Designing an antibody against a Flavobacteriaceae arsenate reductase

How can an antibody grip a surface where acidic side chains sit among oily ones? On this largely helical site of a Flavobacteriaceae arsenate reductase, glutamates lie beside phenylalanines and isoleucines, and covering a charged group costs it the water around it.

Target sequence: MIVIYHNPDSKNSNSCLEILETSKHDTQKIKYQDKPLDAIKLQKIINILKISPLEIIRTNEPLWKEKFEHLIKSGVEFTDQEYIEIMIEHQELIERPIVINGQKAVIGKQSKKIFEISS

Starting antibody Fv: VH: QVQLQQSGAELARPGASVKLSCKASGYTDTRYSINWVKQRTGQGLEWIGEISLLTGFTYYNEKFKGKATLTADKSSSTAYMQLSSLTSEDSAVYFCTRSGSYFSPEPNPFDYWGQGTLVTVSA VL: QAVVTQESALTTSPGETVTLTCRSSTGAVADGYYANWVQEKPDHLFTGLIGGTSSRAPGVPARFSGSLIGDKAALTITGAQTEDEAIYFCALKGIRNAVFGGGTKLTVL

Structure prediction before any mutation:
């Protein structure tokens, strides 16, 4: 079963959801506004993706630029735990969609990668 | 109403350990941290550390690493602090108080405080 | 570790404006920290007044305000009242820590 964490206000998320709706796979759809990710689930997703937590963060968001980017520029080095805390406190910073199929996951900015996990 | 209820006074010998509790009630939101603060007679407040009820993550004042251990039971909304290897320097009133973490969407002050737990360490 | 410095005592009168200050030993207060203000009344009655440097907690009277003045955090009481006689602690909350000041005893005569 494929799980998608999506934001209905996102073009990338809506495009990804449309692709999955035409697929043969069972899909569970989770809006982040209805069921925010917790730290355990987010850590699990990051582990499956084999990336650093920073790579999941939407760094173009005004909140990131205004509050967190200036801290990094001033020399602050956030730990993996702190990146997770930032995202849990600010769910809008979590890159979406996130598509999971068992031990495989993609961040849906590149919708063609969804086909790589659907089998 | 929102309350932080702390466990009762502790009398301990040097070298022992004690475990203090802080139960939160009247909350429906877990997006806060429980902080622990030490107040010795005639002295100010020392921040010991915090534990997020949302994430379970902890931060410690370096001075208290190895002395204090913070844990929480999210299902009962209870935070714990264990003080180990007690000395007379650990005799104090210990408070729990809530705050938003540095990363909280809206900063909360240290708004609600427990009543304090007196720890007395005597030979 | 940073040391947070506050006036040890201040005296004011009912109706006067008084400003309490909070300074960090390591530099400007706003540099990576939020200032918080806590009131202590007798028998360990602690009440949070200000969080995030300037955000008043719900139910706190409007006469209490928080701000930055230069490199210091400030708590201003506009129109002090006799019940404002208390000890006021500044706490600087950073990413990984918090540091309390020594507290300011405010006397209202």

Numbering runs sequentially along each chain. Every structure and outcome here is computed, reflecting a structure prediction model's judgment of the interface rather than a measurement.

1. What follows from heavy-chain F103P with light-chain G32I? Phe103, in CDR-H3, rests against target Phe68, Phe78, Glu82, Glu85 and Ile86, and its backbone hydrogen-bonds to His90; Gly32 has no stable contact. The variant ranks far worse, with no reliable pose. Proline lacks both the aromatic ring and a backbone NH, a plausible cause, though Ile32 may contribute.

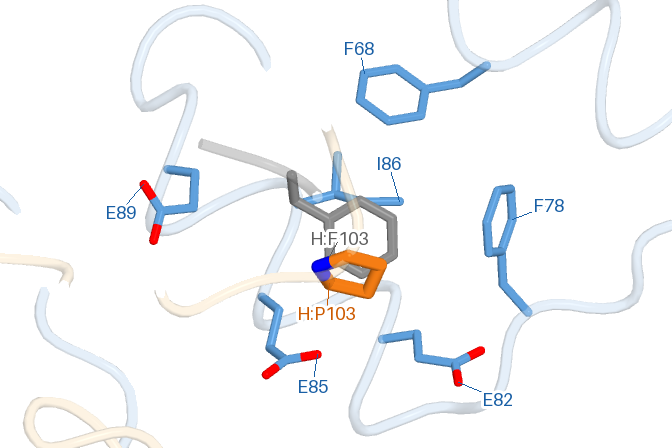
Heavy-chain F103P is overlaid on the earlier pose near target Phe68, Phe78 and Ile86, with the old side chain gray, the new one orange and the target's residues blue. Each close-up shows one of several predicted models, with close polar atoms joined by dashes; the discussion ignores those that don't recur across predictions.

2. How do heavy-chain T55I and Y102M fare? Thr55, in CDR-H2, lies against target Ala39, while Tyr102, in CDR-H3, grazes Leu71. Predicted binding is much weaker, and the model cannot place the antibody confidently. Isoleucine may crowd Ala39, or Tyr102 may support its loop.

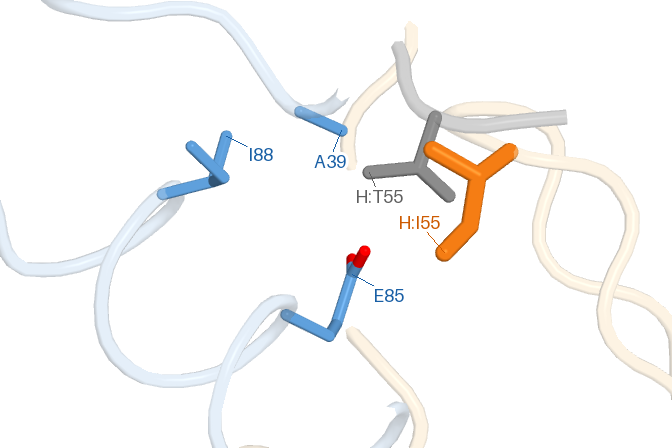
Heavy-chain T55I is shown with target Ala39, Glu85 and Ile88.

3. What about heavy-chain S101R with light-chain R96N? Ser101 brushes target Glu89; Arg96, in CDR-L3, forms a salt bridge with Glu82 and a hydrogen bond to the Glu77 backbone. The pair scores far below the start and yields no trustworthy pose. Short, neutral asparagine cannot keep the salt bridge, and arginine may be too bulky at 101.

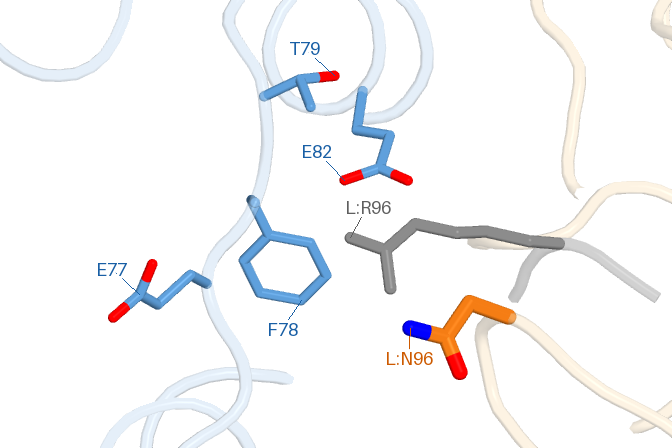
Light-chain R96N is shown with target Glu77, Phe78, Thr79 and Glu82.

4. What happens with heavy-chain Y59F and Y102F? Tyr59, in CDR-H2, leans on target Glu85 and hydrogen-bonds to it; Tyr102 only skims Leu71. These swaps are predicted to be very harmful, leaving the pose uncertain. Both remove a hydroxyl, and losing the partner for Glu85 is the likelier explanation.

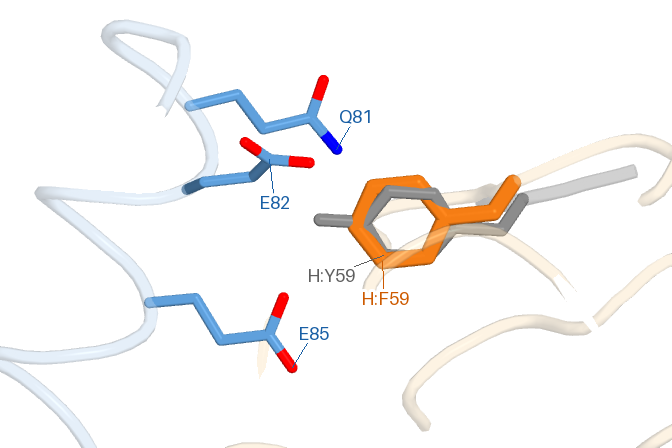
Heavy-chain Y59F is shown with target Gln81, Glu82 and Glu85.

5. Where do heavy-chain F57R and Y102K lead? Phe57, in CDR-H2, covers target Gln81, Ile84 and Glu85, and Tyr102 sits at the edge of Leu71. The variant ranks far below the start, without a dependable pose. Positive charge might suit an acidic site, but it apparently cannot make up for losing these rings.

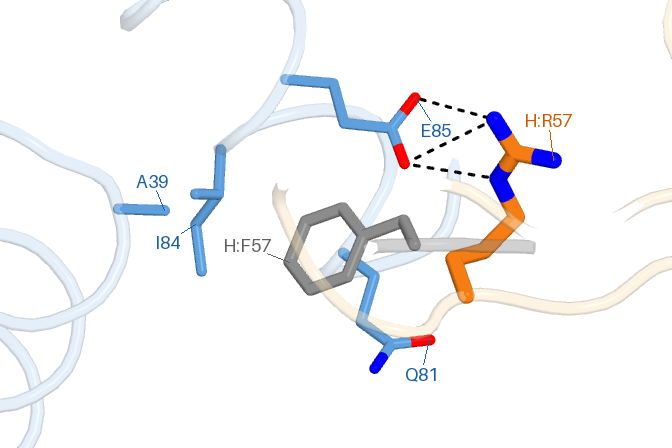
Heavy-chain F57R is shown with target Ala39, Gln81, Ile84 and Glu85.

6. How do heavy-chain E106K and P109I compare with the start? Neither original CDR-H3 residue touches the target consistently. The variant scores above it and becomes the best design so far. The new residues make no steady contact either, so any explanation is indirect: lysine may ease repulsion from the acidic surface, or isoleucine may reshape the loop.

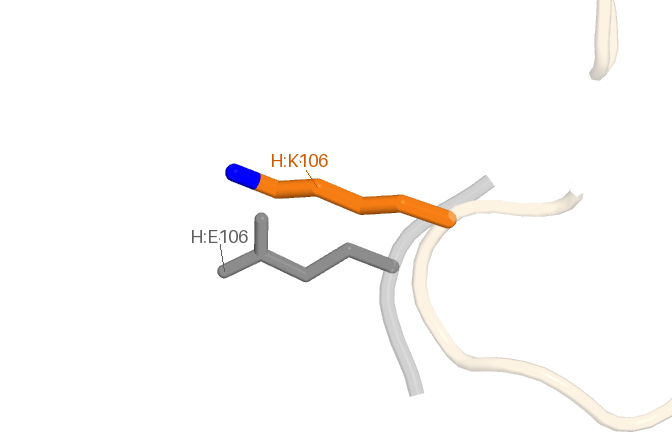
Heavy-chain E106K is shown, with no target residue close enough to draw.

7. What comes of adding heavy-chain S52H and light-chain S55N? These serines, in CDR-H2 and CDR-L2, have no lasting target contact. Predicted binding is stronger, and both swaps carry forward. His52 just reaches target Glu85, while Asn55 stays clear. Heavy-chain Arg31, Leu54 and Ser101 gain packing against target Ile88, Ile40 and Glu85 respectively, suggesting that the antibody settles a little differently.

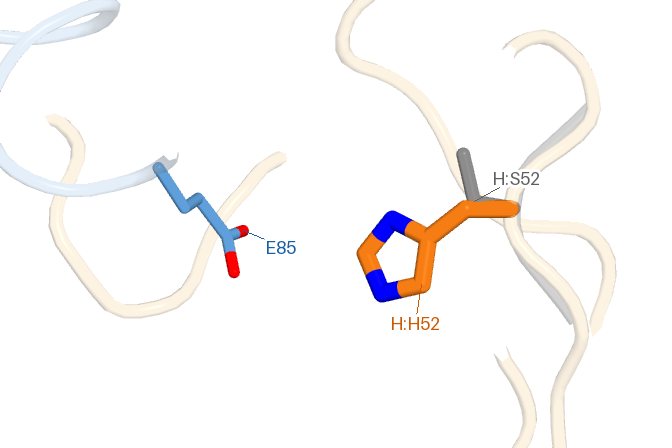
Heavy-chain S52H is shown with target Glu85.

8. How do heavy-chain F57S and F103N perform? Phe57 now rests on target Gln81, and Phe103 fills the patch around Phe68, Phe78 and Ile86, also reaching Glu89. The variant ranks far worse than the best design so far, and no convincing pose emerges. Small polar side chains probably cannot replace the rings' broad nonpolar contact.

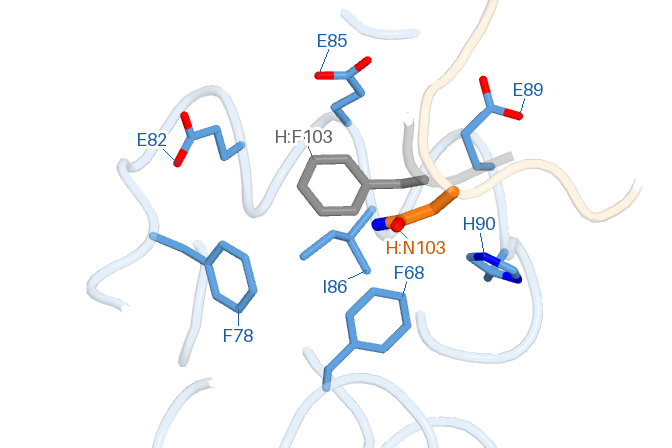
Heavy-chain F103N is overlaid on the earlier pose near target Phe68, Phe78, Ile86 and His90.

9. What is the effect of heavy-chain H52S with P105L? His52 grazes target Glu85, and Pro105, in CDR-H3, sits against His90. Together they are predicted to be harmless but no improvement, so neither is kept. Leu105 still meets His90, and the heavy-chain Ser104 backbone gains a hydrogen bond to target Lys67. Ser52 loses touch with the target, and some packing on Ile40, Glu85 and Glu89 disappears. Gains and losses may cancel.

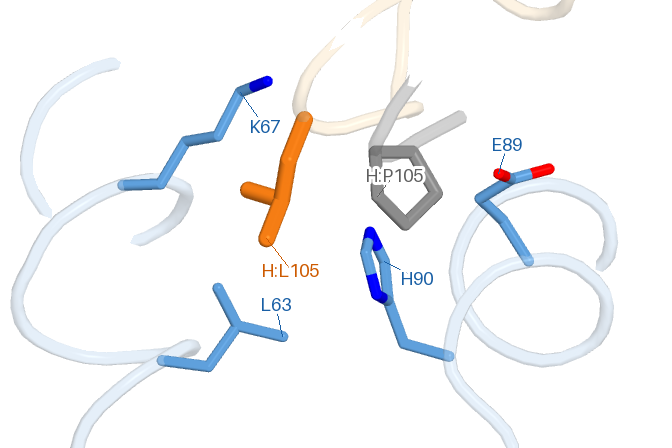
Heavy-chain P105L is shown with target Leu63, Lys67, Glu89 and His90.

10. What do heavy-chain S101A and F103I do? Ser101 now hydrogen-bonds to target Glu85 and packs against it and Glu89; Phe103 occupies the Phe68 and Phe78 patch. Predicted binding is far weaker, with the pose unresolved. Alanine drops the hydroxyl, and isoleucine, though oily, lacks a flat ring. Either loss could be responsible.

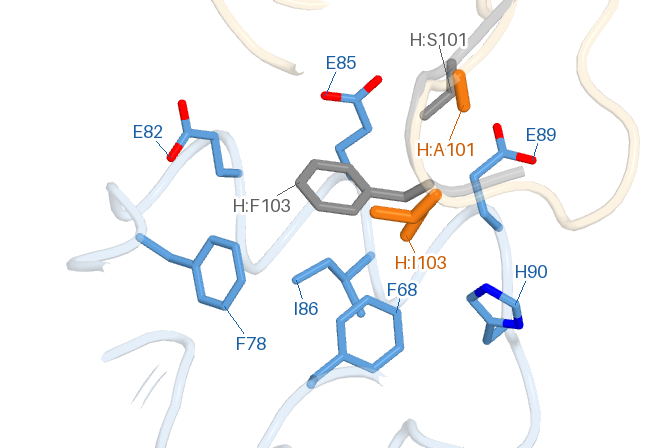
Heavy-chain F103I and S101A are overlaid on the earlier pose near target Phe68, Phe78, Glu85 and Glu89.

11. How about heavy-chain F57L with S101H? Phe57 contacts target Gln81, and Ser101 nestles beside Glu85 and Glu89. The variant scores far below the best design so far and has no credible pose. Histidine, like arginine earlier, may be too large for position 101, although the leucine could share responsibility.

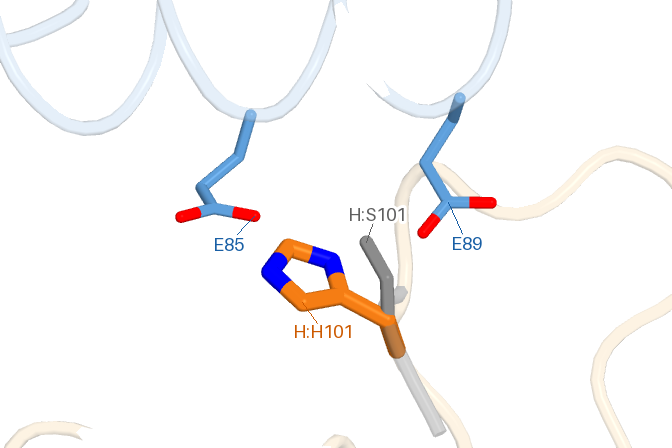
Heavy-chain S101H is shown with target Glu85 and Glu89.

12. And if heavy-chain F57L is paired with H52S? The original residues meet target Gln81 and, lightly, Glu85, respectively. This variant ranks worse. Leu57 keeps the Gln81 contact and Ser52 makes none, while heavy-chain Phe103 loses target Glu89 and light-chain Ile95 loses Glu82. Since H52S appeared in the neutral variant 9, suspicion falls on leucine, though P105L could have masked a cost there.

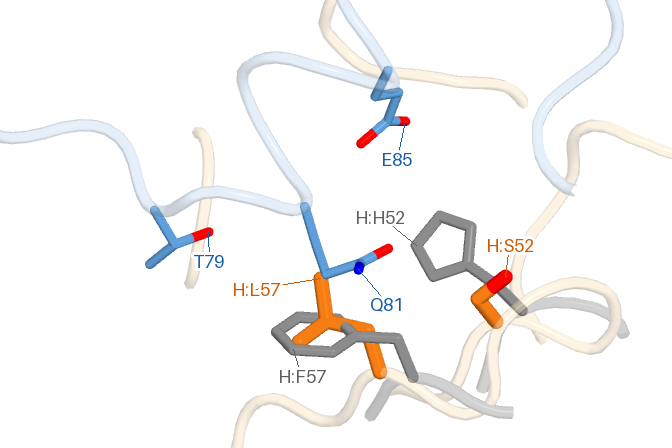
Heavy-chain F57L and H52S are shown with target Thr79, Gln81 and Glu85.

13. What results from heavy-chain T55D and P105H? Thr55 now only brushes target Ala39, and Pro105 lies against His90. The pair is predicted to be very harmful, and the model finds no firm pose. Aspartate brings negative charge toward an acidic surface, and histidine may fit beside His90 less well than nonpolar proline or leucine.

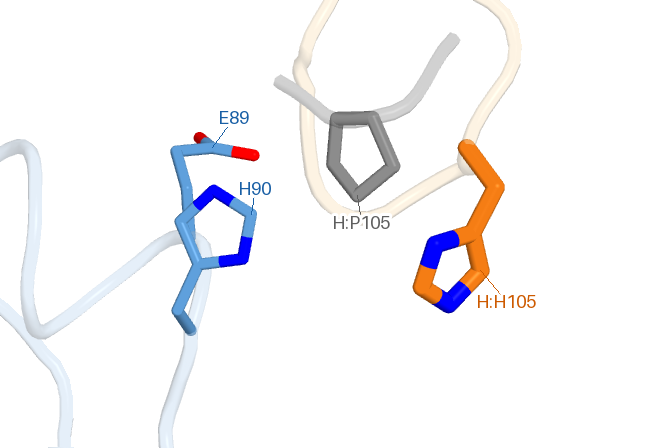
Heavy-chain P105H is overlaid on the earlier pose near target Glu89 and His90.

14. How do heavy-chain R31N and G100P turn out? Arg31, in CDR-H1, packs against target Ile88 and Glu89 and forms a salt bridge with the latter; Gly100 has no regular contact. The variant ranks better and becomes the best design so far. Asn31 hydrogen-bonds to Glu89. Heavy-chain Phe57 regains target Ile84 and Glu85, and Tyr59 its hydrogen bond to Glu85, while Ser101 releases Glu85 and Leu54 leaves Ile40. Pro100 makes no steady contact but may stiffen CDR-H3; the swaps' separate effects are unknown.

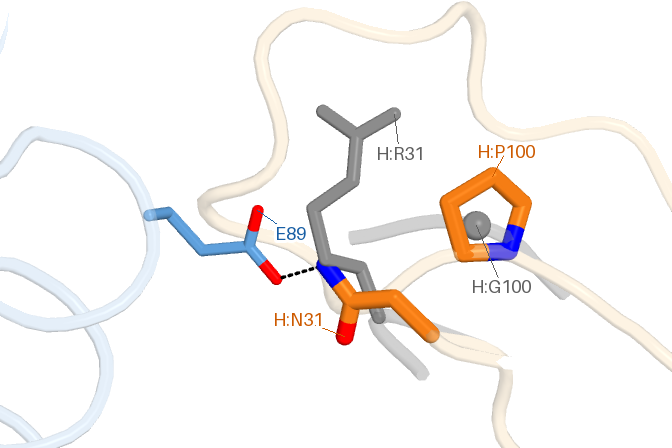
Heavy-chain R31N and G100P are shown near target Glu89, with the old binder overlaid on the new pose.

15. What changes with heavy-chain T55V and light-chain D31G? Thr55 packs against target Ala39, while Asp31, in CDR-L1, has no stable contact. The variant scores below the best design so far. Val55 still meets Ala39 and Gly31 stays clear, so the contacts do not explain the drop.

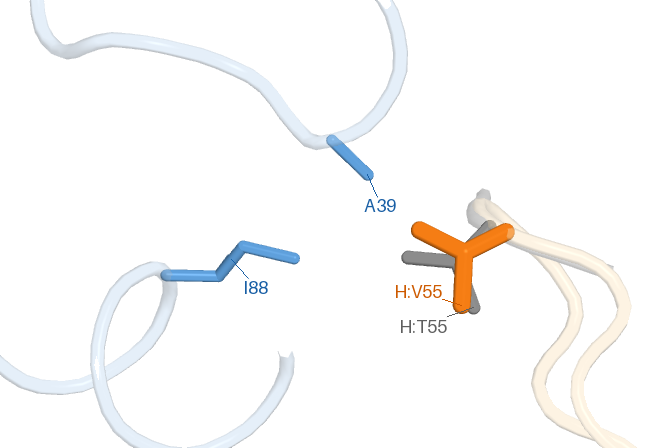
Heavy-chain T55V is shown with target Ala39 and Ile88.

The overall best is variant 14, carrying heavy-chain R31N, S52H, G100P, E106K and P109I with light-chain S55N. It ranks far better than the start, and its predicted interface is moderately confident.

Final antibody Fv: VH: QVQLQQSGAELARPGASVKLSCKASGYTDTNYSINWVKQRTGQGLEWIGEIHLLTGFTYYNEKFKGKATLTADKSSSTAYMQLSSLTSEDSAVYFCTRSPSYFSPKPNIFDYWGQGTLVTVSA VL: QAVVTQESALTTSPGETVTLTCRSSTGAVADGYYANWVQEKPDHLFTGLIGGTSNRAPGVPARFSGSLIGDKAALTITGAQTEDEAIYFCALKGIRNAVFGGGTKLTVL

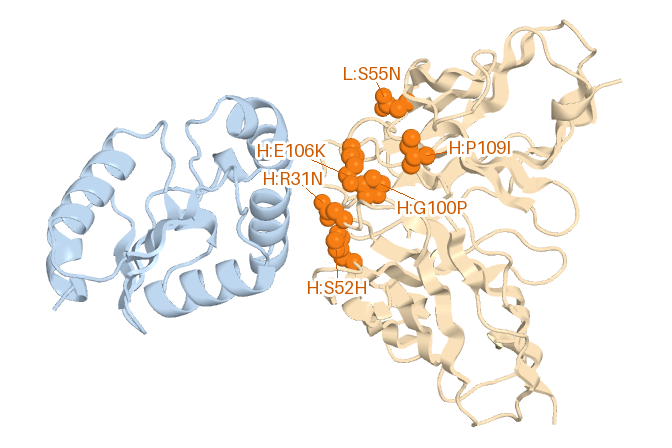
The final complex shows the target in pale blue and the antibody in pale orange, with side chains that differ from the start as orange spheres.

What does this target want from a binder? Every swap came paired, so preferences at single positions remain inferences. The predictions favor aromatic rings at heavy-chain 103, against target Phe68, Phe78 and Ile86, and at heavy-chain 57, against Gln81, Ile84 and Glu85. They favor hydrogen-bond donors for the target's glutamates: light-chain Arg96 for Glu82, heavy-chain Tyr59 for Glu82 and Glu85, and heavy-chain Asn31 for Glu89.

Around this core, they favor heavy-chain threonine at 55 beside target Ala39, a small serine at 101, tyrosine at 102, and a nonpolar residue at 105 against His90. Light-chain Ile95 adds packing on target Val76 and Glu82. The predictions argue against replacing the rings, enlarging heavy-chain 101, or trading established contacts for extra positive charge. The modelled gains come from positions at the rim of the interface or outside it, with the core residues left in place.